# Substitutions in a nanobody designed against a Rothia XRE family regulator

The target is an XRE family transcriptional regulator from Rothia, or possibly one domain of it.

Target sequence: MAEVEIIRGLSRAGVAKRYGITAGTISHREKHGHPLPEPDIIIGDGKARSSVGWSPAKYPELDLWNQGVQKSGPKPKK

Starting nanobody, numbered sequentially along the chain: QVQLQESGGGLVQAGGSLRLSCAASGSTSSFDAMGWYRQAPGKEREFVATISIDGSADYADSVKGRFTISRDNAKNTVYLQMNSLKPEDTAVYYCAVYRRLGRRGGGLKIYWGQGTQVTVSS

Folding the sequences together gives this model.
Amino acid sequence: MAEVEIIRGLSRAGVAKRYGITAGTISHREKHGHPLPEPDIIIGDGKARSSVGWSPAKYPELDLWNQGVQKSGPKPKK
Amino acid sequence: QVQLQESGGGLVQAGGSLRLSCAASGSTSSFDAMGWYRQAPGKEREFVATISIDGSADYADSVKGRFTISRDNAKNTVYLQMNSLKPEDTAVYYCAVYRRLGRRGGGLKIYWGQGTQVTVSS
């Protein structure tokens, strides 16, 4: 019988859903110097791009990443 | 229930070759990835190789150029061709197969085999 191990977390799409944003918004942020924190759910040595994800241990970093993009300095509009 | 059966292990002289197989039964669905890990006595289990459903392979640096991973999706079977074997390759080799948890999940369900002994004599 196979021994089963379960590791729970978020995909890139799961991150988008967590913060109410789109995959396009994530790509835009990366392009403008605000990349996602490094994933910690990997297969093998982490070279397979389709297998990366973020465990709950990464949620504080993800939260700061999302907040930091939204709270960058005073807004000049008003 | 997913069941994994490894085969092909054994005793071989340094410089020799072995071919490991791991057949998964109890499921008709393909796995997102399949791979091999190994554990030598007194050491932690270490990554050897993985192959994704699209055929992309990844190898530990210590085995690159000597080991080749392949899969047969119709048979739910993964293979490891091991050439130019060295005594430091001696270990129990474990099959691992993976499914992603849900469509939006970044989580993994990993099924581990029982292991097959590979012993490389000098």

All structures and binding changes here are computational predictions, not measurements.

## Trial 1

In the starting design, the first parent, CDR2 residue Asp58 rests against target Lys47. What does D58S do?

The variant is predicted to bind much more weakly and is discarded. It has no reliable pose to inspect, but serine is shorter and neutral, so it may forfeit an attraction to the lysine.

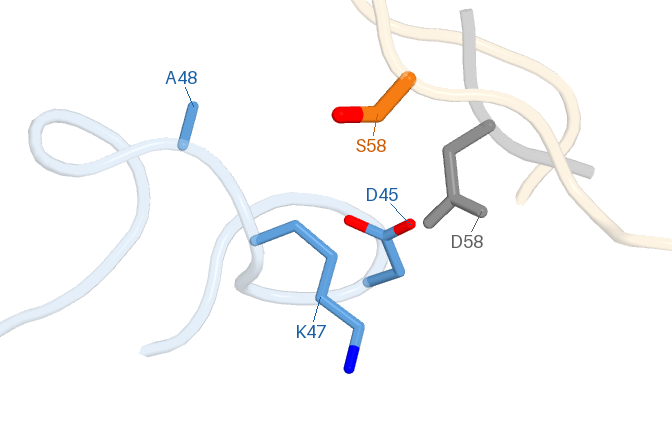
D58S near target Asp45, Lys47 and Ala48, with the old side chain gray, the new one orange and target residues blue. Each close-up shows one of several predicted models, with close polar atoms joined by dashes; the text follows the consensus of the predictions, so the two can differ.

## Trial 2

Ile110 in CDR3 pairs its backbone with target Glu5 and packs against that residue. How does I110K fare?

Predicted binding is far weaker, with no dependable pose, so the parent stays. Opposite charges look attractive here, but isoleucine's branched, strand-favoring side chain probably matters more.

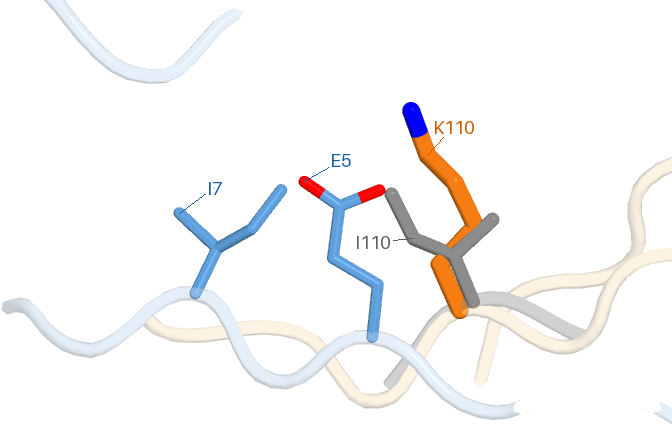
I110K beside target Glu5 and Ile7.

## Trial 3

Asp54 in CDR2 has no lasting contact with the target. What follows from D54G?

The substitution is predicted to be very harmful, leaves the pose uncertain and is dropped. Contacts do not explain this, though glycine might loosen the loop.

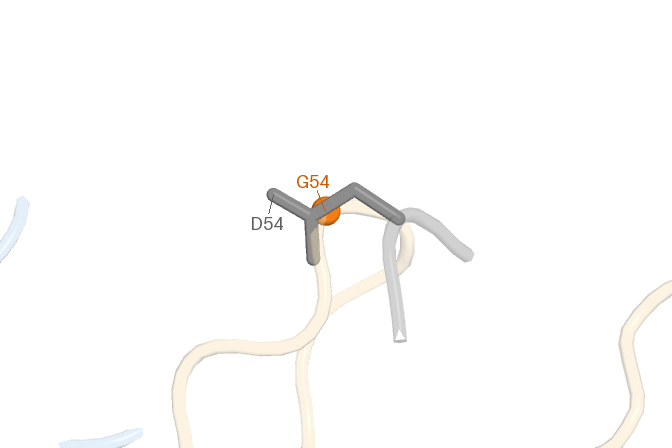
D54G, with no target residue near enough to draw.

## Trial 4

In CDR3, Leu101 grazes target Ile6, Ile7 and Arg8, while Gly106 shares a backbone hydrogen bond with target Gly9. What happens with L101I and G106S together?

The pair is predicted to bind far more weakly and is set aside. No trustworthy pose emerges. Either new branching at 101 or an added side chain at 106 could disturb the loop.

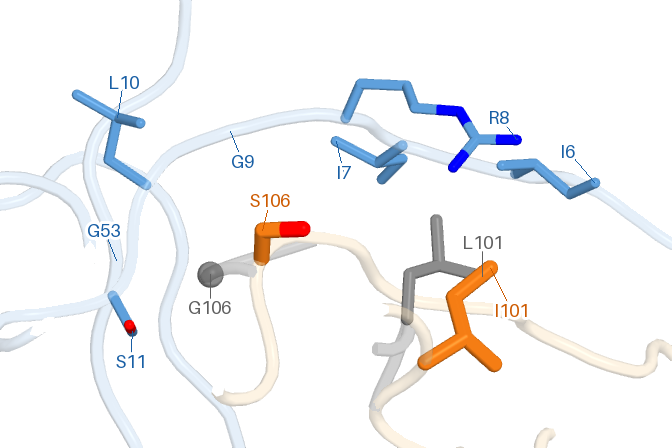
L101I and G106S near target Ile6 through Ser11.

## Trial 5

What does G106P do on its own, at the nanobody glycine that bonds to target Gly9?

Predicted binding is much weaker, the pose is unresolved, and the parent is retained. Proline restricts the backbone and lacks an amide hydrogen. Taken with the serine variant, this suggests that the position needs glycine's small size or flexibility.

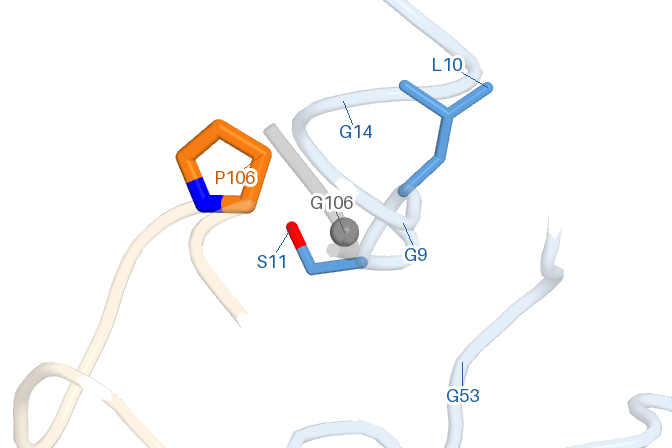
G106P near target Gly9, Leu10 and Ser11.

## Trial 6

CDR3 residue Tyr98 lies against target Ile43. Its loop partner Leu108 packs on target Ile41 and Ile43 and bonds backbone to backbone with Ile7. What is the effect of Y98W with L108R?

Together they are predicted to be very harmful, and neither is kept. The model finds no convincing pose. Arginine brings charge to a hydrophobic patch and tryptophan adds bulk, so either could be responsible.

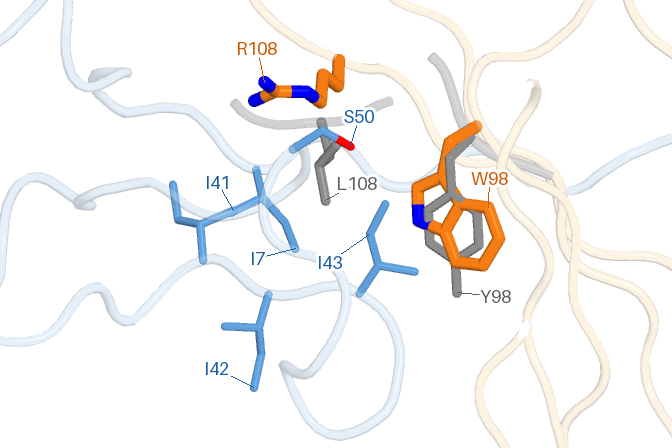
Y98W and L108R, laid onto the parent's pose, near target Ile7 and Ile41 through Ile43.

## Trial 7

Arg103 in CDR3 makes no persistent target contact. How does R103P affect binding?

The variant is predicted to bind more tightly and becomes the parent. Pro103 only brushes target Ser11, so the benefit is probably indirect. Proline may hold the loop in a suitable shape, and it removes a positive charge from a loop that passes near target Lys17.

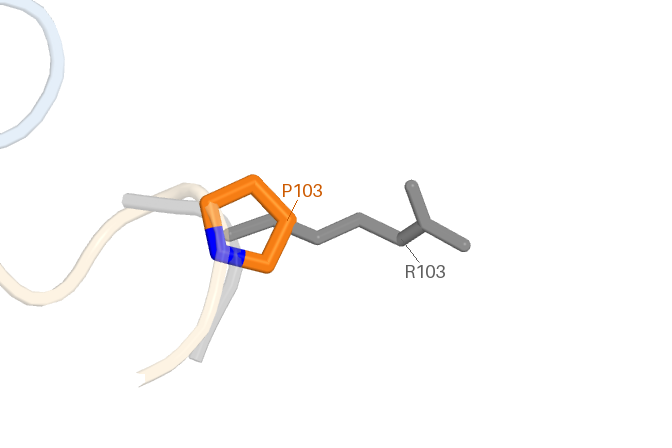
R103P, with no target residue within drawing range.

## Trial 8

In CDR3, Tyr98 contacts target Ile43, and Tyr111 covers target Ala2 and Val4. What comes of Y98L with Y111L?

Predicted binding is much weaker, so both tyrosines stay. Leu98 no longer holds Ile43, and Leu111 retains only Val4. The nanobody's Ala33 and Thr50 also lose Ile43, and its Arg100 loses a hydrogen bond to the backbone of target Ser51. Leucine seems too short to replace a ring at one or both sites.

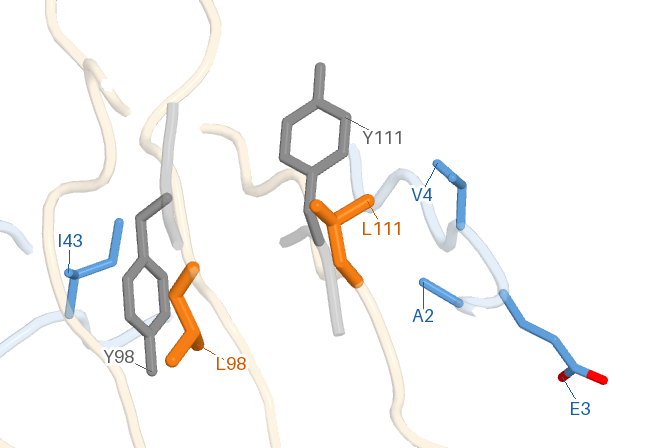
Y98L and Y111L with target Ala2, Glu3, Val4 and Ile43.

## Trial 9

The parent's Asp54 still has no regular target contact, and its Ile110 still pairs with and packs on target Glu5. What if D54G and I110K are combined?

This variant is predicted to bind far more weakly and is discarded. Gly54 stays off the target, while Lys110 keeps the backbone bond but loses the packing and forms no salt bridge. The nanobody's Leu101 gains target Arg8, but Arg100 loses target Ser51 and Val52, and Trp112 stops packing on target Glu3. Each substitution was unfavorable alone, so both probably contribute.

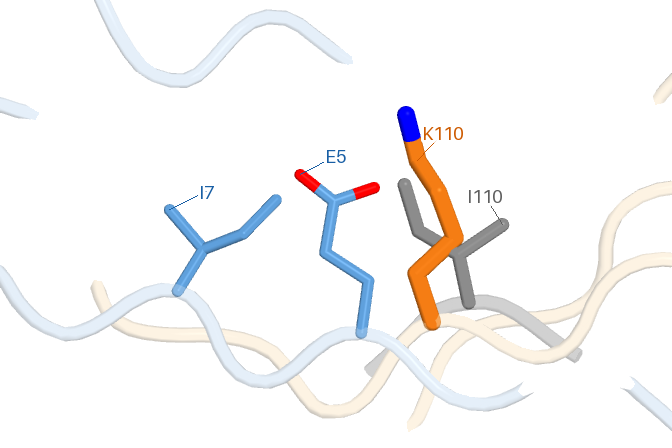
I110K in the double variant, beside target Glu5 and Ile7.

## Trial 10

Gly107 in CDR3 skims target Ile7, Arg8, Gly9 and Val52. Next to it, Leu108 bonds to the backbone of target Ile7 and now packs on Val52 as well as Ile41 and Ile43. How do G107L and L108F fare?

They are predicted to be very harmful and are not adopted. No reliable pose is found. Both add bulk where the loop runs close to the target, so crowding is plausible.

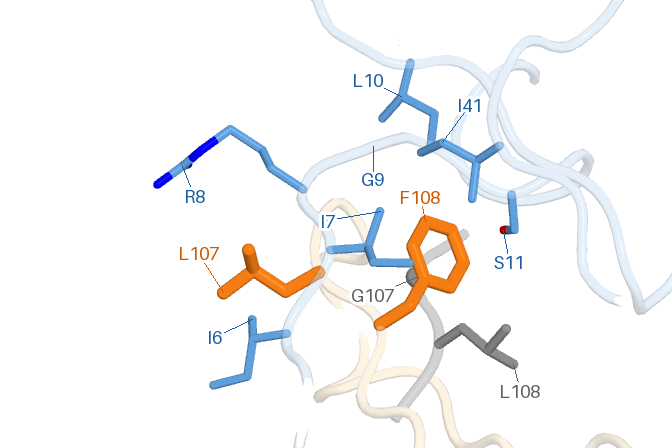
G107L and L108F near target Ile6 through Ser11 and Ile41.

## Trial 11

What about D54G with L108F, changing a nanobody aspartate that lacks steady contacts and the leucine that meets target Ile7, Ile41, Ile43 and Val52?

Predicted binding is far weaker, with no settled pose, and the parent stands. D54G alone was damaging in the starting design, so this says little about phenylalanine.

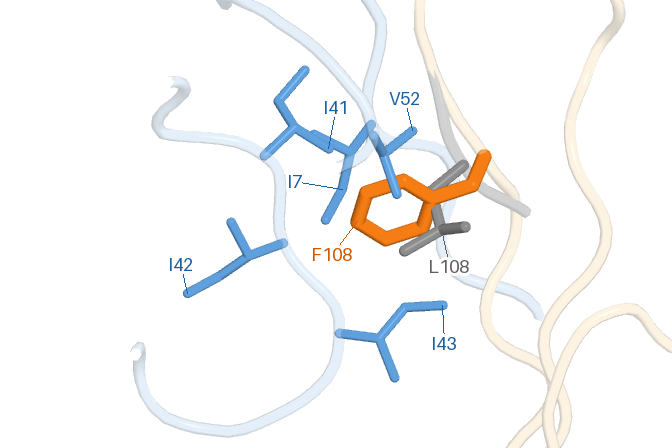
L108F, laid onto the parent's pose, near target Ile7, Ile41, Ile43 and Val52.

## Trial 12

Arg104 in CDR3 hydrogen-bonds through its backbone to target Ser11 and sits near the like-charged target Lys17. Nanobody Leu108 occupies the Ile41, Ile43 and Val52 patch. What do R104Q and L108F do?

The variant is predicted to bind much more weakly and is dropped. Gln104 hydrogen-bonds to Lys17, but the pose shifts. Phe108 pairs with target Gly9 instead of Ile7 and touches Leu10, Ser11, Ile41, Ile43 and Gly53. Nanobody Leu4 moves from target Ala2 to Val4, while Ala33 and Thr50 lose Ile43. The strand pairing appears to slip by two residues, which the new contacts seemingly cannot offset.

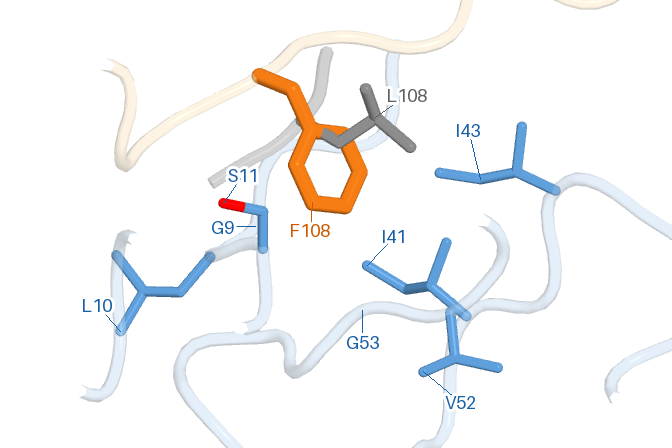
L108F, with the parent laid onto the new pose, among target Gly9, Leu10, Ser11, Ile41, Ile43, Val52 and Gly53.

## Trial 13

In the current parent, Asp58 touches target Ala48 and hydrogen-bonds to its backbone. What does D58S do in this setting?

It is again predicted to be very harmful, gives no dependable pose and is discarded. Although the contacts differ between parents, both results suggest that this target loop favors aspartate's reach or charge.

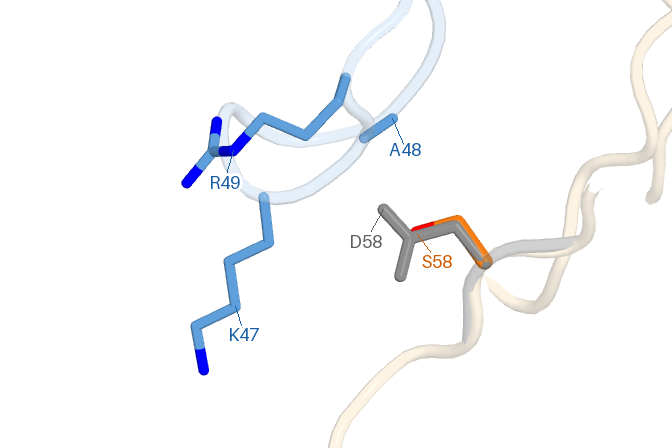
D58S, laid onto the parent's pose, near target Lys47, Ala48 and Arg49.

## Trial 14

Nanobody Tyr98 packs on target Ile43, while Arg104 bonds through its backbone to target Ser11 and lies near Lys17. What results from Y98F with R104G?

Predicted binding is stronger, and this variant becomes the parent. Phe98 keeps the Ile43 contact, suggesting that the hydroxyl is dispensable. Gly104 only grazes Ser11, whose hydrogen bond now goes to the backbone of nanobody Pro103, and the like-charge pairing with Lys17 is gone. Relieved repulsion or better hydrophobic packing could explain the gain, but neither substitution is tested alone.

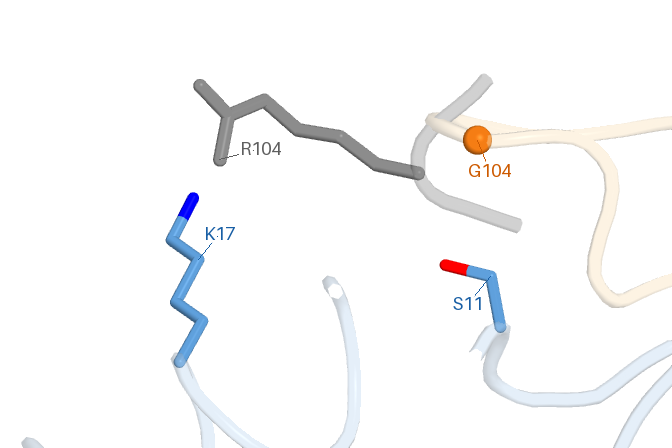
R104G near target Ser11 and Lys17.

## Trial 15

Tyr59 in CDR2 lightly touches target Asp45. What does Y59M change?

The substitution is predicted to be harmless but brings no gain, so the parent stays. Met59 has no stable target contact, and nanobody Asp58 stops packing on target Ala48. Both contacts appear to be minor.

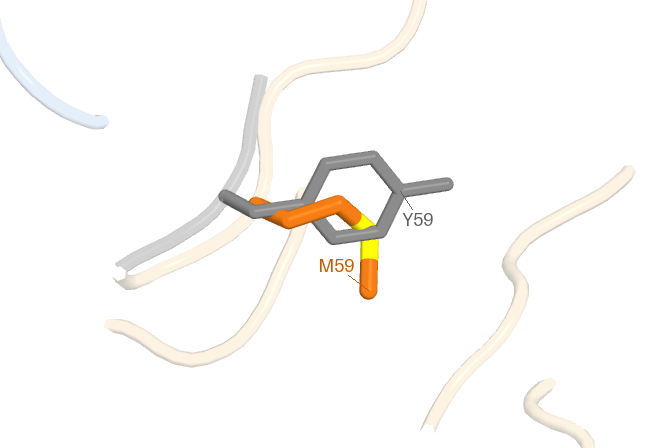
Y59M, with no target residue close enough to show.

## Trial 16

Nanobody Leu108 still bonds to target Ile7 and packs on Ile41, Ile43 and Val52. How does L108F fare alone?

It is predicted to bind far more weakly and is not kept. Phe108 retains Ile7, Ile41 and Ile43 but loses Val52. Nanobody Val2 loses its backbone bond to target Ala2, and Ala33 loses target Ile43. A few contacts appear, including nanobody Ile110 with Ile7, without making up the difference. The broad, rigid ring probably fits this patch less well than leucine, consistent with every earlier L108F variant.

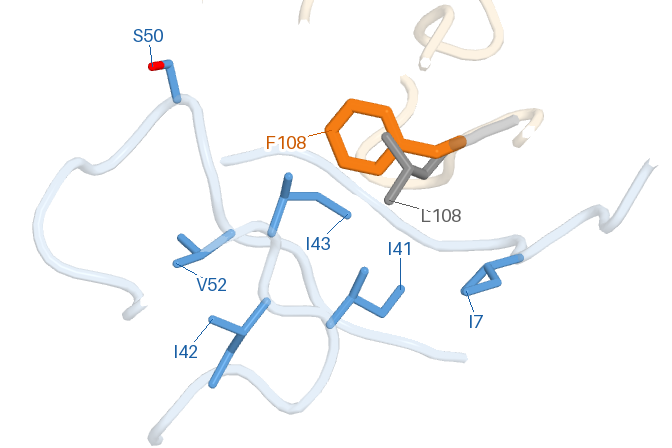
L108F among target Ile7, Ile41, Ile42, Ile43, Ser50 and Val52.

## Trial 17

Ala57 in CDR2 has no steady target contact, and Gly107 in CDR3 skims target Ile7 through Gly9 and Val52. What happens with A57Y and G107F?

Predicted binding is much weaker, and the parent is retained. Tyr57 brushes target Gly44 and Asp45, Phe107 packs on target Leu10, and the pose shifts. Nanobody Val2 and Leu4 both lose target Ala2, with Leu4 moving to Val4. As with G107L, bulk at 107 may displace the loop, though neither substitution there is isolated.

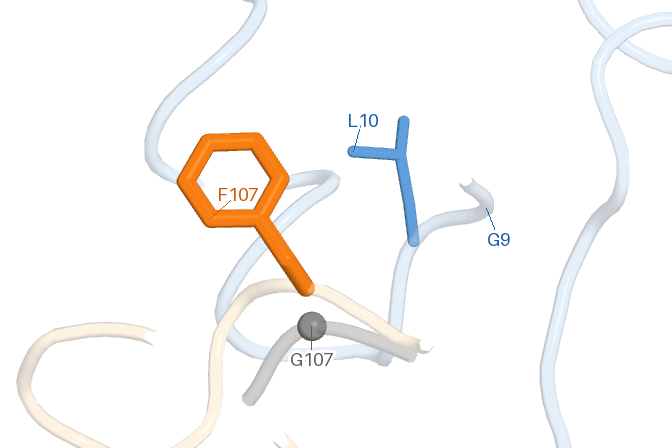
G107F, with the parent laid onto the new pose, near target Gly9 and Leu10.

## The final design

The best design is the trial 14 variant, carrying Y98F, R103P and R104G. It is predicted to bind much more tightly than the starting nanobody, with moderate confidence in the modelled interface.

Final sequence: QVQLQESGGGLVQAGGSLRLSCAASGSTSSFDAMGWYRQAPGKEREFVATISIDGSADYADSVKGRFTISRDNAKNTVYLQMNSLKPEDTAVYYCAVFRRLGPGGGGLKIYWGQGTQVTVSS

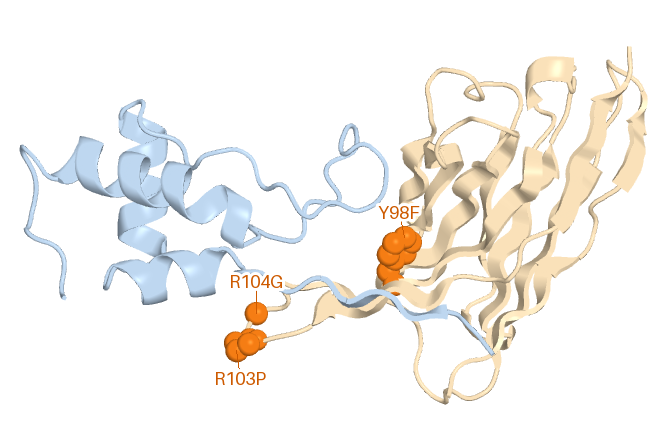
The final complex, with the target pale blue, the nanobody pale orange and the substituted side chains as orange spheres.

## What this target wants

The predictions favor a binder that pairs with the target's N-terminal strand. Nanobody Leu108, Ile110 and Trp112 make backbone bonds to target Ile7, Glu5 and Glu3, while Lys109 and Tyr111 pack on target Val4. Isoleucine is preferred to lysine at 110, despite the neighboring glutamate.

The target's Ile41, Ile43 and Val52 call for closely fitting hydrophobic partners: leucine at nanobody position 108 and probably a phenyl-sized ring at 98, supported by Ala33 and Thr50. Nanobody Tyr37 and Phe47 meet target Gly44, and Asp61 forms a salt bridge with target Lys47. Aspartate is favored over serine at nanobody position 58, whereas 59 tolerates methionine.

Near target Ser11 and Lys17, the predictions favor proline at nanobody position 103 and, less certainly, glycine at 104, both in place of arginine. They argue against glycine at 54, proline at 106 and phenylalanine at 108. On the weaker evidence of paired substitutions, they also favor keeping the ring at 111, keeping charge away from 108, and leaving 106 and 107 as glycines.